Designing an antibody against an ABM domain-containing protein

The site on this ABM domain-containing protein from Enterobacterales mixes hydrophobic side chains with charged ones, spread over helices, strands and loops. An antibody Fv must cover the oily parts while offering partners to the polar groups that it shields from water. The structures and binding effects described here are model predictions, and experiments might show something different.

Target sequence: MHSLINVIAYITAKPGHETIVERALKVAEQAVQAEAGCQSYVLTQDIQQPRRYVMLECWSSQDALDTHMQQPPFKTLLAEIDGLAELEVVVTKTLAE

Starting Fv: VH: QVQLQESGPGLVKPSETLSLTCTVSGFSIKGHNWHWVRQAPGKGLEWLGVILSSSFAMYNTPFTSRLTISVDTSKNQFSLKLSSVTAADTAVYYCARIFGGYFAHWGQGTLVTVSS VL: EIVLTQSPDFQSVTPKEKVTITCRASQSIDDKLHWYQQKPDQSPKLLIKHASELLSGIPSRFSGSGSGTDFTLTINSLEAEDAATYYCQQSFELPITFGQGTKLEIK

A model of the two together, with the target as the first chain:
Amino acid sequence: MHSLINVIAYITAKPGHETIVERALKVAEQAVQAEAGCQSYVLTQDIQQPRRYVMLECWSSQDALDTHMQQPPFKTLLAEIDGLAELEVVVTKTLAE
Amino acid sequence: QVQLQESGPGLVKPSETLSLTCTVSGFSIKGHNWHWVRQAPGKGLEWLGVILSSSFAMYNTPFTSRLTISVDTSKNQFSLKLSSVTAADTAVYYCARIFGGYFAHWGQGTLVTVSS
Amino acid sequence: EIVLTQSPDFQSVTPKEKVTITCRASQSIDDKLHWYQQKPDQSPKLLIKHASELLSGIPSRFSGSGSGTDFTLTINSLEAEDAATYYCQQSFELPITFGQGTKLEIK
């Protein structure tokens, strides 16, 4: 049935840029909810590293994730945080028992 | 002081792969986003793509099937590979760093000619 | 993709004249527009960031204005060293795009 695709996106704001980065991430969080194949898209913050944000994502397929990365909410987010935050992305599939 | 320097072959045959390396000095490559921009002779600037971290890149639409940007943190370098080149890929290639939306640092550029 | 259209493509100019170069975006990009000067065989040089912020070390004869879709670069009293090609660039949304360029030559 499904090749659900999980994404863990780590976004670490550089010192002094936290407010801009958090605001941009919140805008993306809201805008992405309506995208086809978006199962979840939730902005979280590392409790012990407050400048580190984590977007927890689940997509119905690799194709849905690929399409998302070509949509304006993601492209605007990347342009806005470029040079203001460090980004690291991990894409996983759910392991079966 | 941040310095960027492109290196690689200046001549590439059609249908082959163009390969360039940008060496970053005076600054750690880790934790920053690195861009490639090109300029065909007598033409304007064309953005090719960015590597956003060691594991994630975004490419301009015309190049999504042919372009790979990668980073080697141990060498403080990032690289460009453009496959299946034609004469239209003849250009000066720049590596660059963005800050706050604008390109604050540019390499000096390297001309790559695609010719038989 | 956001298209930036510059005007004019080319202008031959007498020293001391005022020069105006425009850049029009295909959609609103707020103030996320930047201007570069490029001389032959050189890398682009940033002049103005965020539509109107003149970089340190750039002569005060250069100024930028605009927001949304319409932007202007002005050189108030052109000097011979200002002969170059000028580009606008947006950073509102990937892909990063440049205007096609405006070449200024000394008459």

Numbering runs sequentially along each chain and follows no antibody scheme. Antibody residues are marked heavy or light, and all others belong to the target.

1. Heavy Ala57Thr + Met58Phe is predicted to bind better than the starting design. Both positions lie in CDR-H2, and heavy 57 makes no lasting contact as either residue. Heavy Met58 rests against Phe74 and Leu78, whereas the new ring lies against Lys75. Elsewhere, light Lys32 gains a salt bridge to Glu80, and heavy Leu52 loses Leu87. The ring may cover the helical surface better, but the two mutations cannot be separated. Both are carried forward.

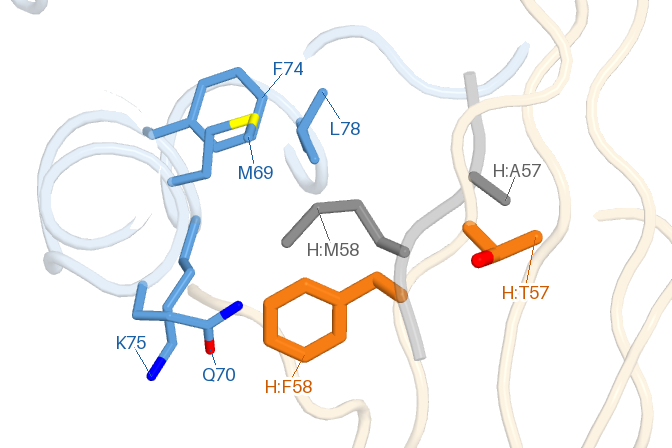
Heavy Ala57Thr + Met58Phe, with old side chains in gray, new ones in orange, and target Met69, Gln70, Phe74, Lys75 and Leu78 in blue. Dashes in these pictures mark polar contacts in a single prediction; some don't hold up in repeat predictions, and the text doesn't count them.

2. With heavy Phe56Trp + Gly100Pro, the modelled interface deteriorates, and the pair is dropped. In CDR-H2, tryptophan meets Met69 and Phe74 just as phenylalanine does. In CDR-H3, proline touches Leu84 but lacks glycine's backbone hydrogen bond to Asp82, and neighboring heavy Phe99 loses Gly83 and Leu84. Proline has no amide hydrogen and restricts the backbone, making it the likelier cause, though it is not tested alone.

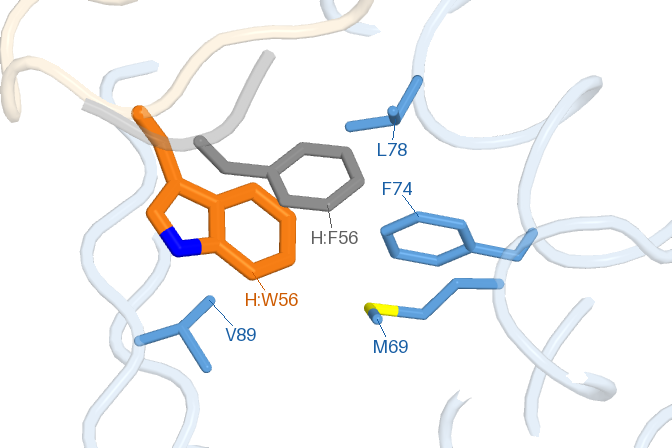
Heavy Phe56Trp beside target Met69, Phe74, Leu78 and Val89.

3. Light Phe92Val is expected to be a much weaker binder and is discarded. Either side chain at this CDR-L3 position only grazes Thr76 and Ala79, although heavy Phe56 and heavy Phe58 rearrange their contacts in the variant. The contacts do not readily explain so large a loss.

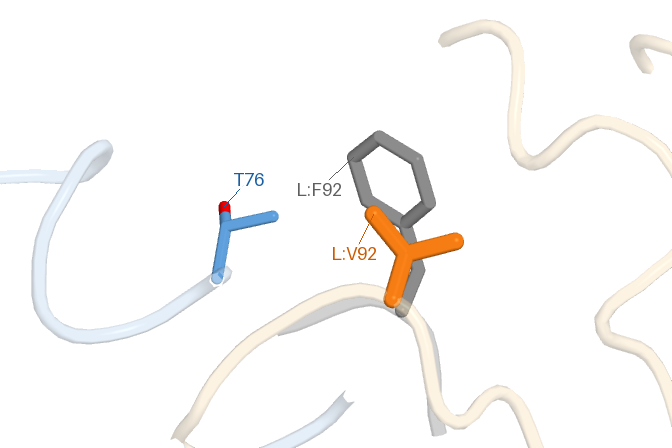
Light Phe92Val beside target Thr76.

4. Light Leu55Val leaves predicted binding about the same. Neither residue at this CDR-L2 position holds a contact with the target, so shortening the side chain presumably costs the interface nothing. The best design so far keeps its leucine.

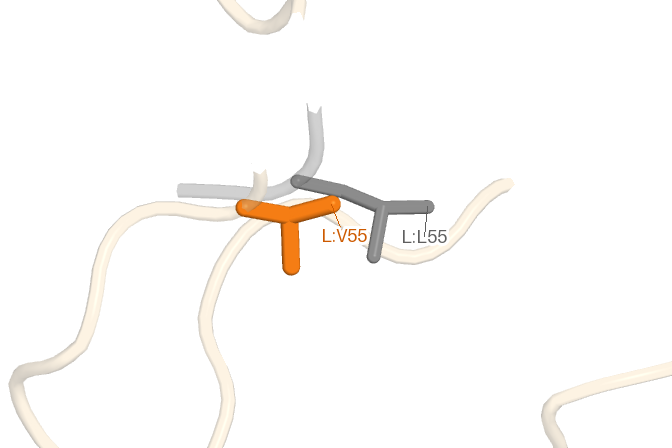
Light Leu55Val, with no target residue near enough to draw.

5. Heavy Ile98Arg is predicted to weaken binding greatly and is not kept. The CDR-H3 isoleucine sits against Asp82, while the variant cannot be placed reliably on the target. Arginine might seem a natural partner for aspartate, but its long, charged side chain may not fit where a compact hydrophobic one does.

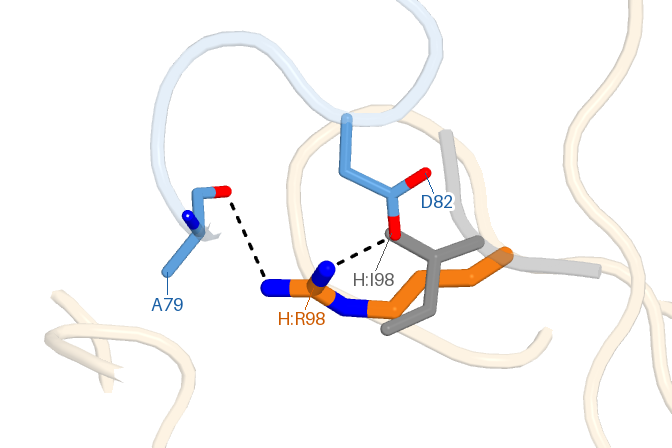
Heavy Ile98Arg with target Ala79 and Asp82.

6. Light Glu93Trp is expected to bind about as well as the best design so far. In CDR-L3, glutamate touches Lys75, and tryptophan spreads across Pro72, Lys75 and Thr76. Covering more surface evidently need not improve the prediction, and glutamate stays.

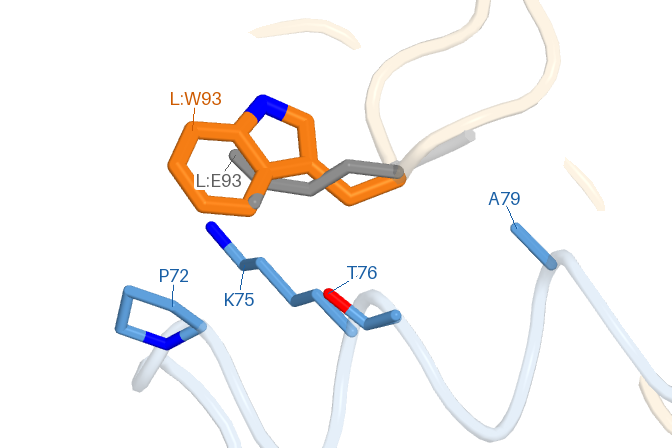
Light Glu93Trp with target Pro72, Lys75, Thr76 and Ala79.

7. Heavy Phe56Leu is predicted to strengthen binding and is carried forward. Leucine keeps the contact with Met69 but gives up Phe74. Heavy Phe58 shifts from Lys75 to Phe74 and Leu78, and heavy Ser54 comes against Leu87. The benefit may lie in how CDR-H2 settles as a whole, with the neighboring ring finding more hydrophobic partners.

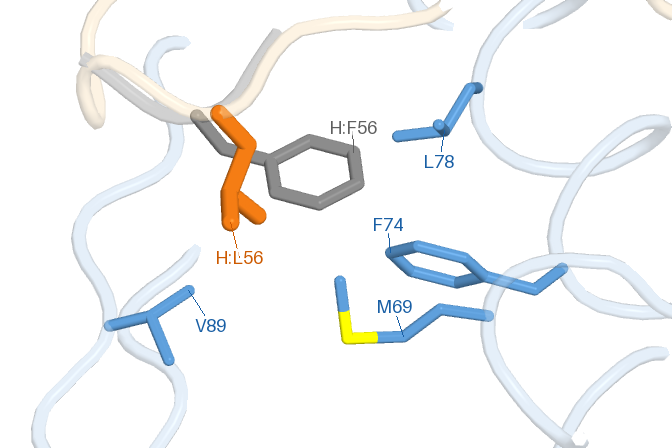
Heavy Phe56Leu beside target Met69, Phe74, Leu78 and Val89.

8. Light Phe92Lys makes little difference to predicted binding, so phenylalanine remains. Both residues lean on Thr76, and lysine adds a salt bridge to Glu80. However, light Asp30 also ends up near Glu80, and their repulsion may cancel the gain. Since lysine is tolerated and valine is not, this position may prefer a longer side chain that does not branch next to the backbone.

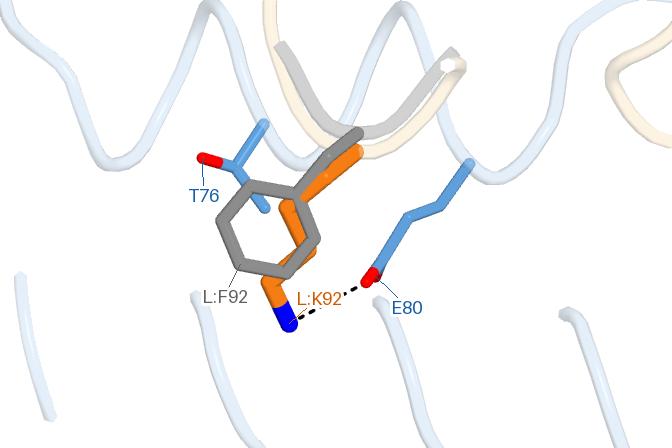
Light Phe92Lys with target Thr76 and Glu80.

9. Heavy Phe58Arg is predicted to bind far worse and is set aside. Phenylalanine covers Phe74 and Leu78, whereas the arginine variant has no dependable bound arrangement from which to read contacts. A reasonable inference is that this hydrophobic patch offers no compensation for stripping water from a charged group.

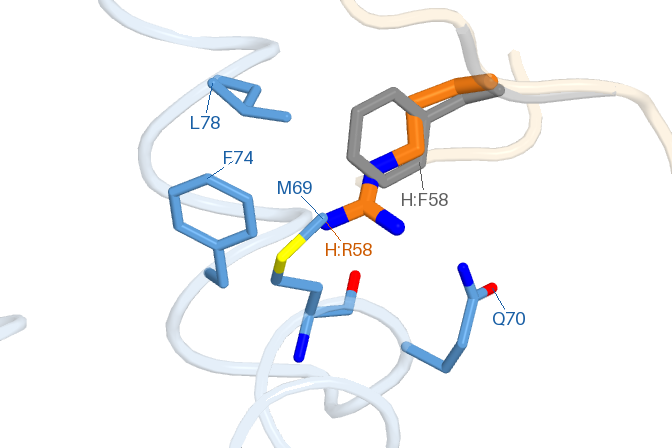
Heavy Phe58Arg, overlaid on the earlier design's pose, with target Met69, Gln70, Phe74 and Leu78.

10. With light Ser91Ile, the modelled interface deteriorates sharply, and serine is retained. This small CDR-L3 residue only brushes Ala79 and Glu80, and with isoleucine the antibody's placement becomes uncertain. A position with little target contact may still have no room for a bulkier side chain.

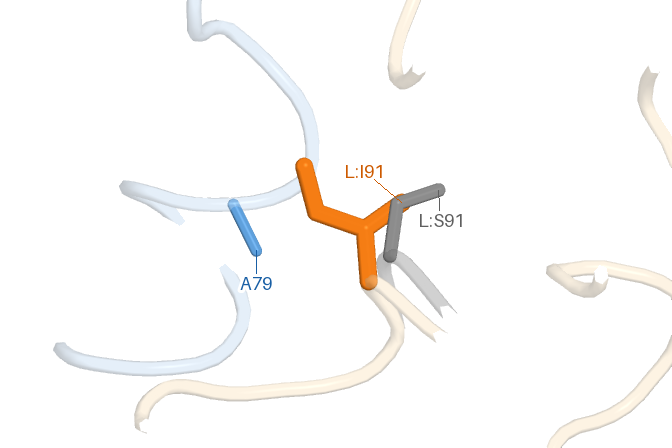
Light Ser91Ile beside target Ala79.

11. Heavy His32Asp is expected to be a stronger binder and becomes the best design so far. In CDR-H1, histidine's hydrogen bond to Lys14 gives way to a salt bridge with the same residue. Heavy Arg97 also lies near Lys14, so a negative charge plausibly helps both by attracting the lysine and by easing repulsion between the two positive groups.

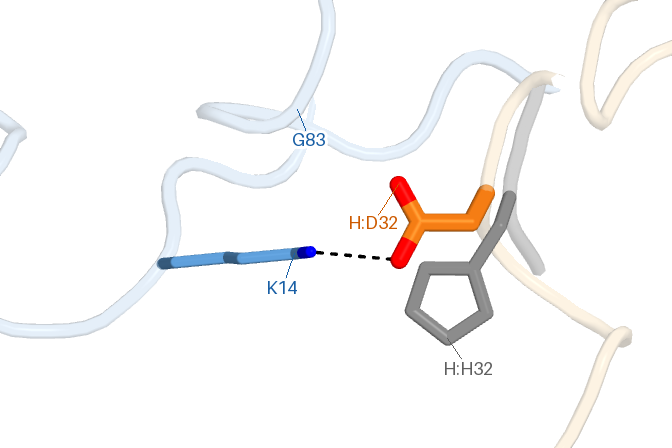
Heavy His32Asp with target Lys14 and Gly83.

12. Heavy Ser53Asn + Ser54Gly is predicted to weaken binding, so both CDR-H2 serines stay. Asparagine preserves the hydrogen bond to the Leu87 backbone and adds contact with Glu86 and Leu87. Glycine, however, loses heavy Ser54's backbone hydrogen bond to Leu87 and its fit along Leu87, Glu88 and Val89. Heavy Phe58 also slips back to Lys75, and heavy Gly100 loses its bond to Asp82. A more flexible loop may hold the target strand less well, although neither mutation is tested separately.

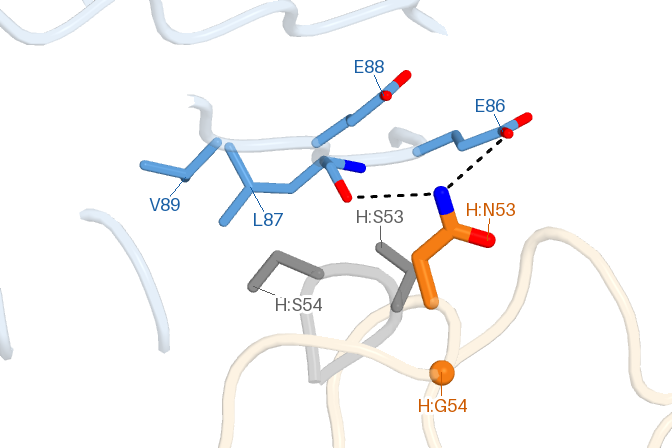
Heavy Ser53Asn + Ser54Gly with target Glu86, Leu87, Glu88 and Val89.

13. Heavy Leu56Trp is predicted to bind about equally well, and leucine is kept. Tryptophan retains Met69 and reaches Phe74 and Val89 too. Small size alone therefore cannot explain leucine's advantage over phenylalanine. The result also adds to the suspicion of proline in variant 2, though the surrounding sequence differs.

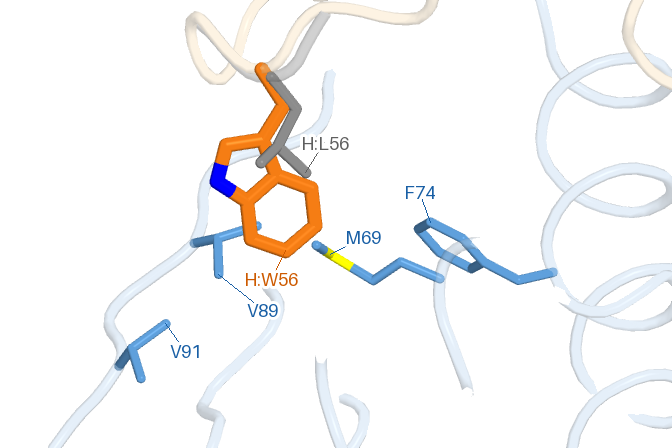
Heavy Leu56Trp beside target Met69, Phe74, Val89 and Val91.

14. With light Glu93Met, expected binding is essentially unchanged, and the mutation is not adopted. In the best design so far, glutamate lies against Lys75 and hydrogen-bonds to Thr76. Methionine exchanges that bond for broader contact over Pro72, Lys75 and Thr76, apparently an even trade.

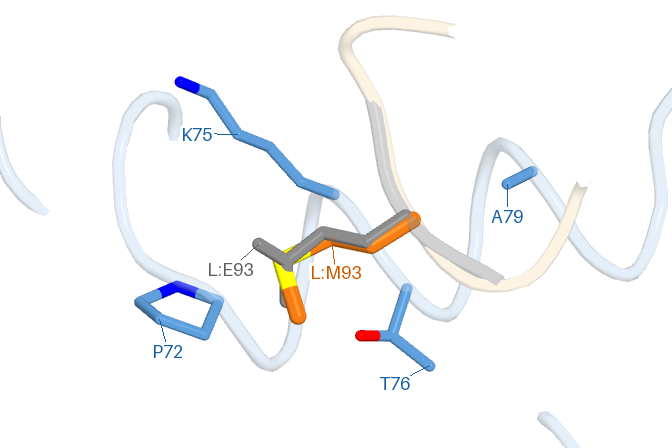
Light Glu93Met with target Pro72, Lys75, Thr76 and Ala79.

15. Heavy Ile98Glu + light Ser91Lys is expected to be a far weaker binder and is rejected. The original residues sit by Asp82 and by Ala79 and Glu80, respectively, and the variant yields no trustworthy complex. Glutamate may repel Asp82, and lysine may be too large. Each position has already fared badly with another substitution, so either or both could be responsible.

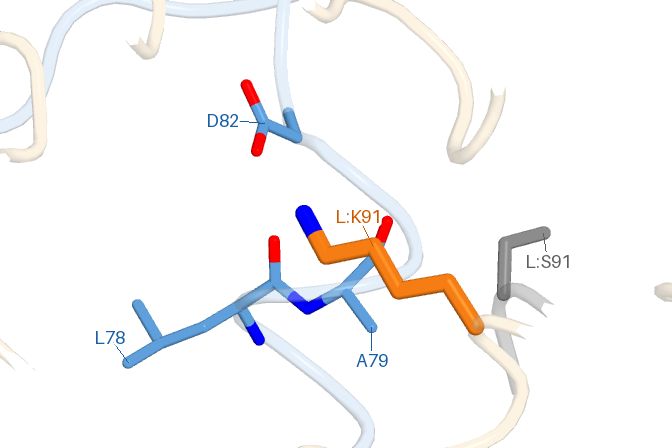
Light Ser91Lys, overlaid on the earlier design's pose, with target Leu78, Ala79 and Asp82.

The best design overall is variant 11, which carries heavy His32Asp + Phe56Leu + Ala57Thr + Met58Phe and an unchanged light chain. It is predicted to bind far better than the starting Fv, and its interface is modelled with confidence.

Final Fv: VH: QVQLQESGPGLVKPSETLSLTCTVSGFSIKGDNWHWVRQAPGKGLEWLGVILSSSLTFYNTPFTSRLTISVDTSKNQFSLKLSSVTAADTAVYYCARIFGGYFAHWGQGTLVTVSS VL: EIVLTQSPDFQSVTPKEKVTITCRASQSIDDKLHWYQQKPDQSPKLLIKHASELLSGIPSRFSGSGSGTDFTLTINSLEAEDAATYYCQQSFELPITFGQGTKLEIK

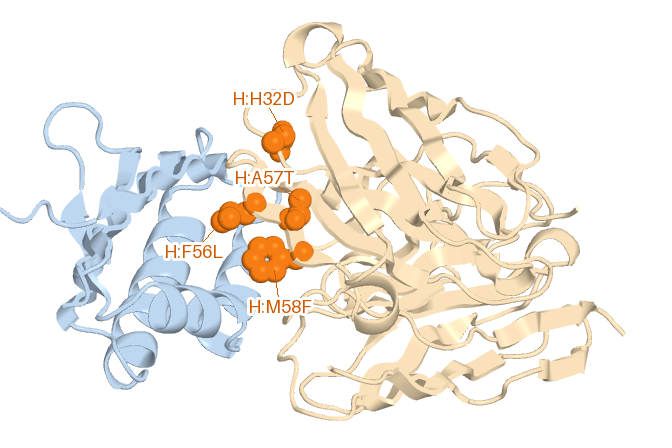
The whole final complex, with the target in pale blue, the antibody in pale orange, and side chains that differ from the start as orange spheres.

Against this target, the predictions favor hydrophobic side chains over the helical patch, with heavy Leu56 on Met69, heavy Phe58 on Phe74 and Leu78, and heavy Leu52 and light Leu94 also on Leu78. Tryptophan serves about as well at heavy 56. Along the strand, they favor the serines at heavy 53 and 54, which hydrogen-bond to the Leu87 backbone.

At the target's loops, the preferred design places an acidic residue at heavy 32 opposite Lys14. It surrounds Asp82 with hydrogen bonds from heavy Asn33, heavy His35 and the heavy Gly100 backbone, with hydrophobic heavy Ile98 and heavy Phe99 alongside. On the light chain, position 92 accepts phenylalanine or lysine, and position 93 accepts glutamate, methionine or tryptophan.

The predictions argue against arginine at heavy 58 or 98, added bulk at light 91 and valine at light 92. Less certainly, because they appear only in paired mutations, glutamate at heavy 98, proline at heavy 100 and glycine at heavy 54 are also best avoided.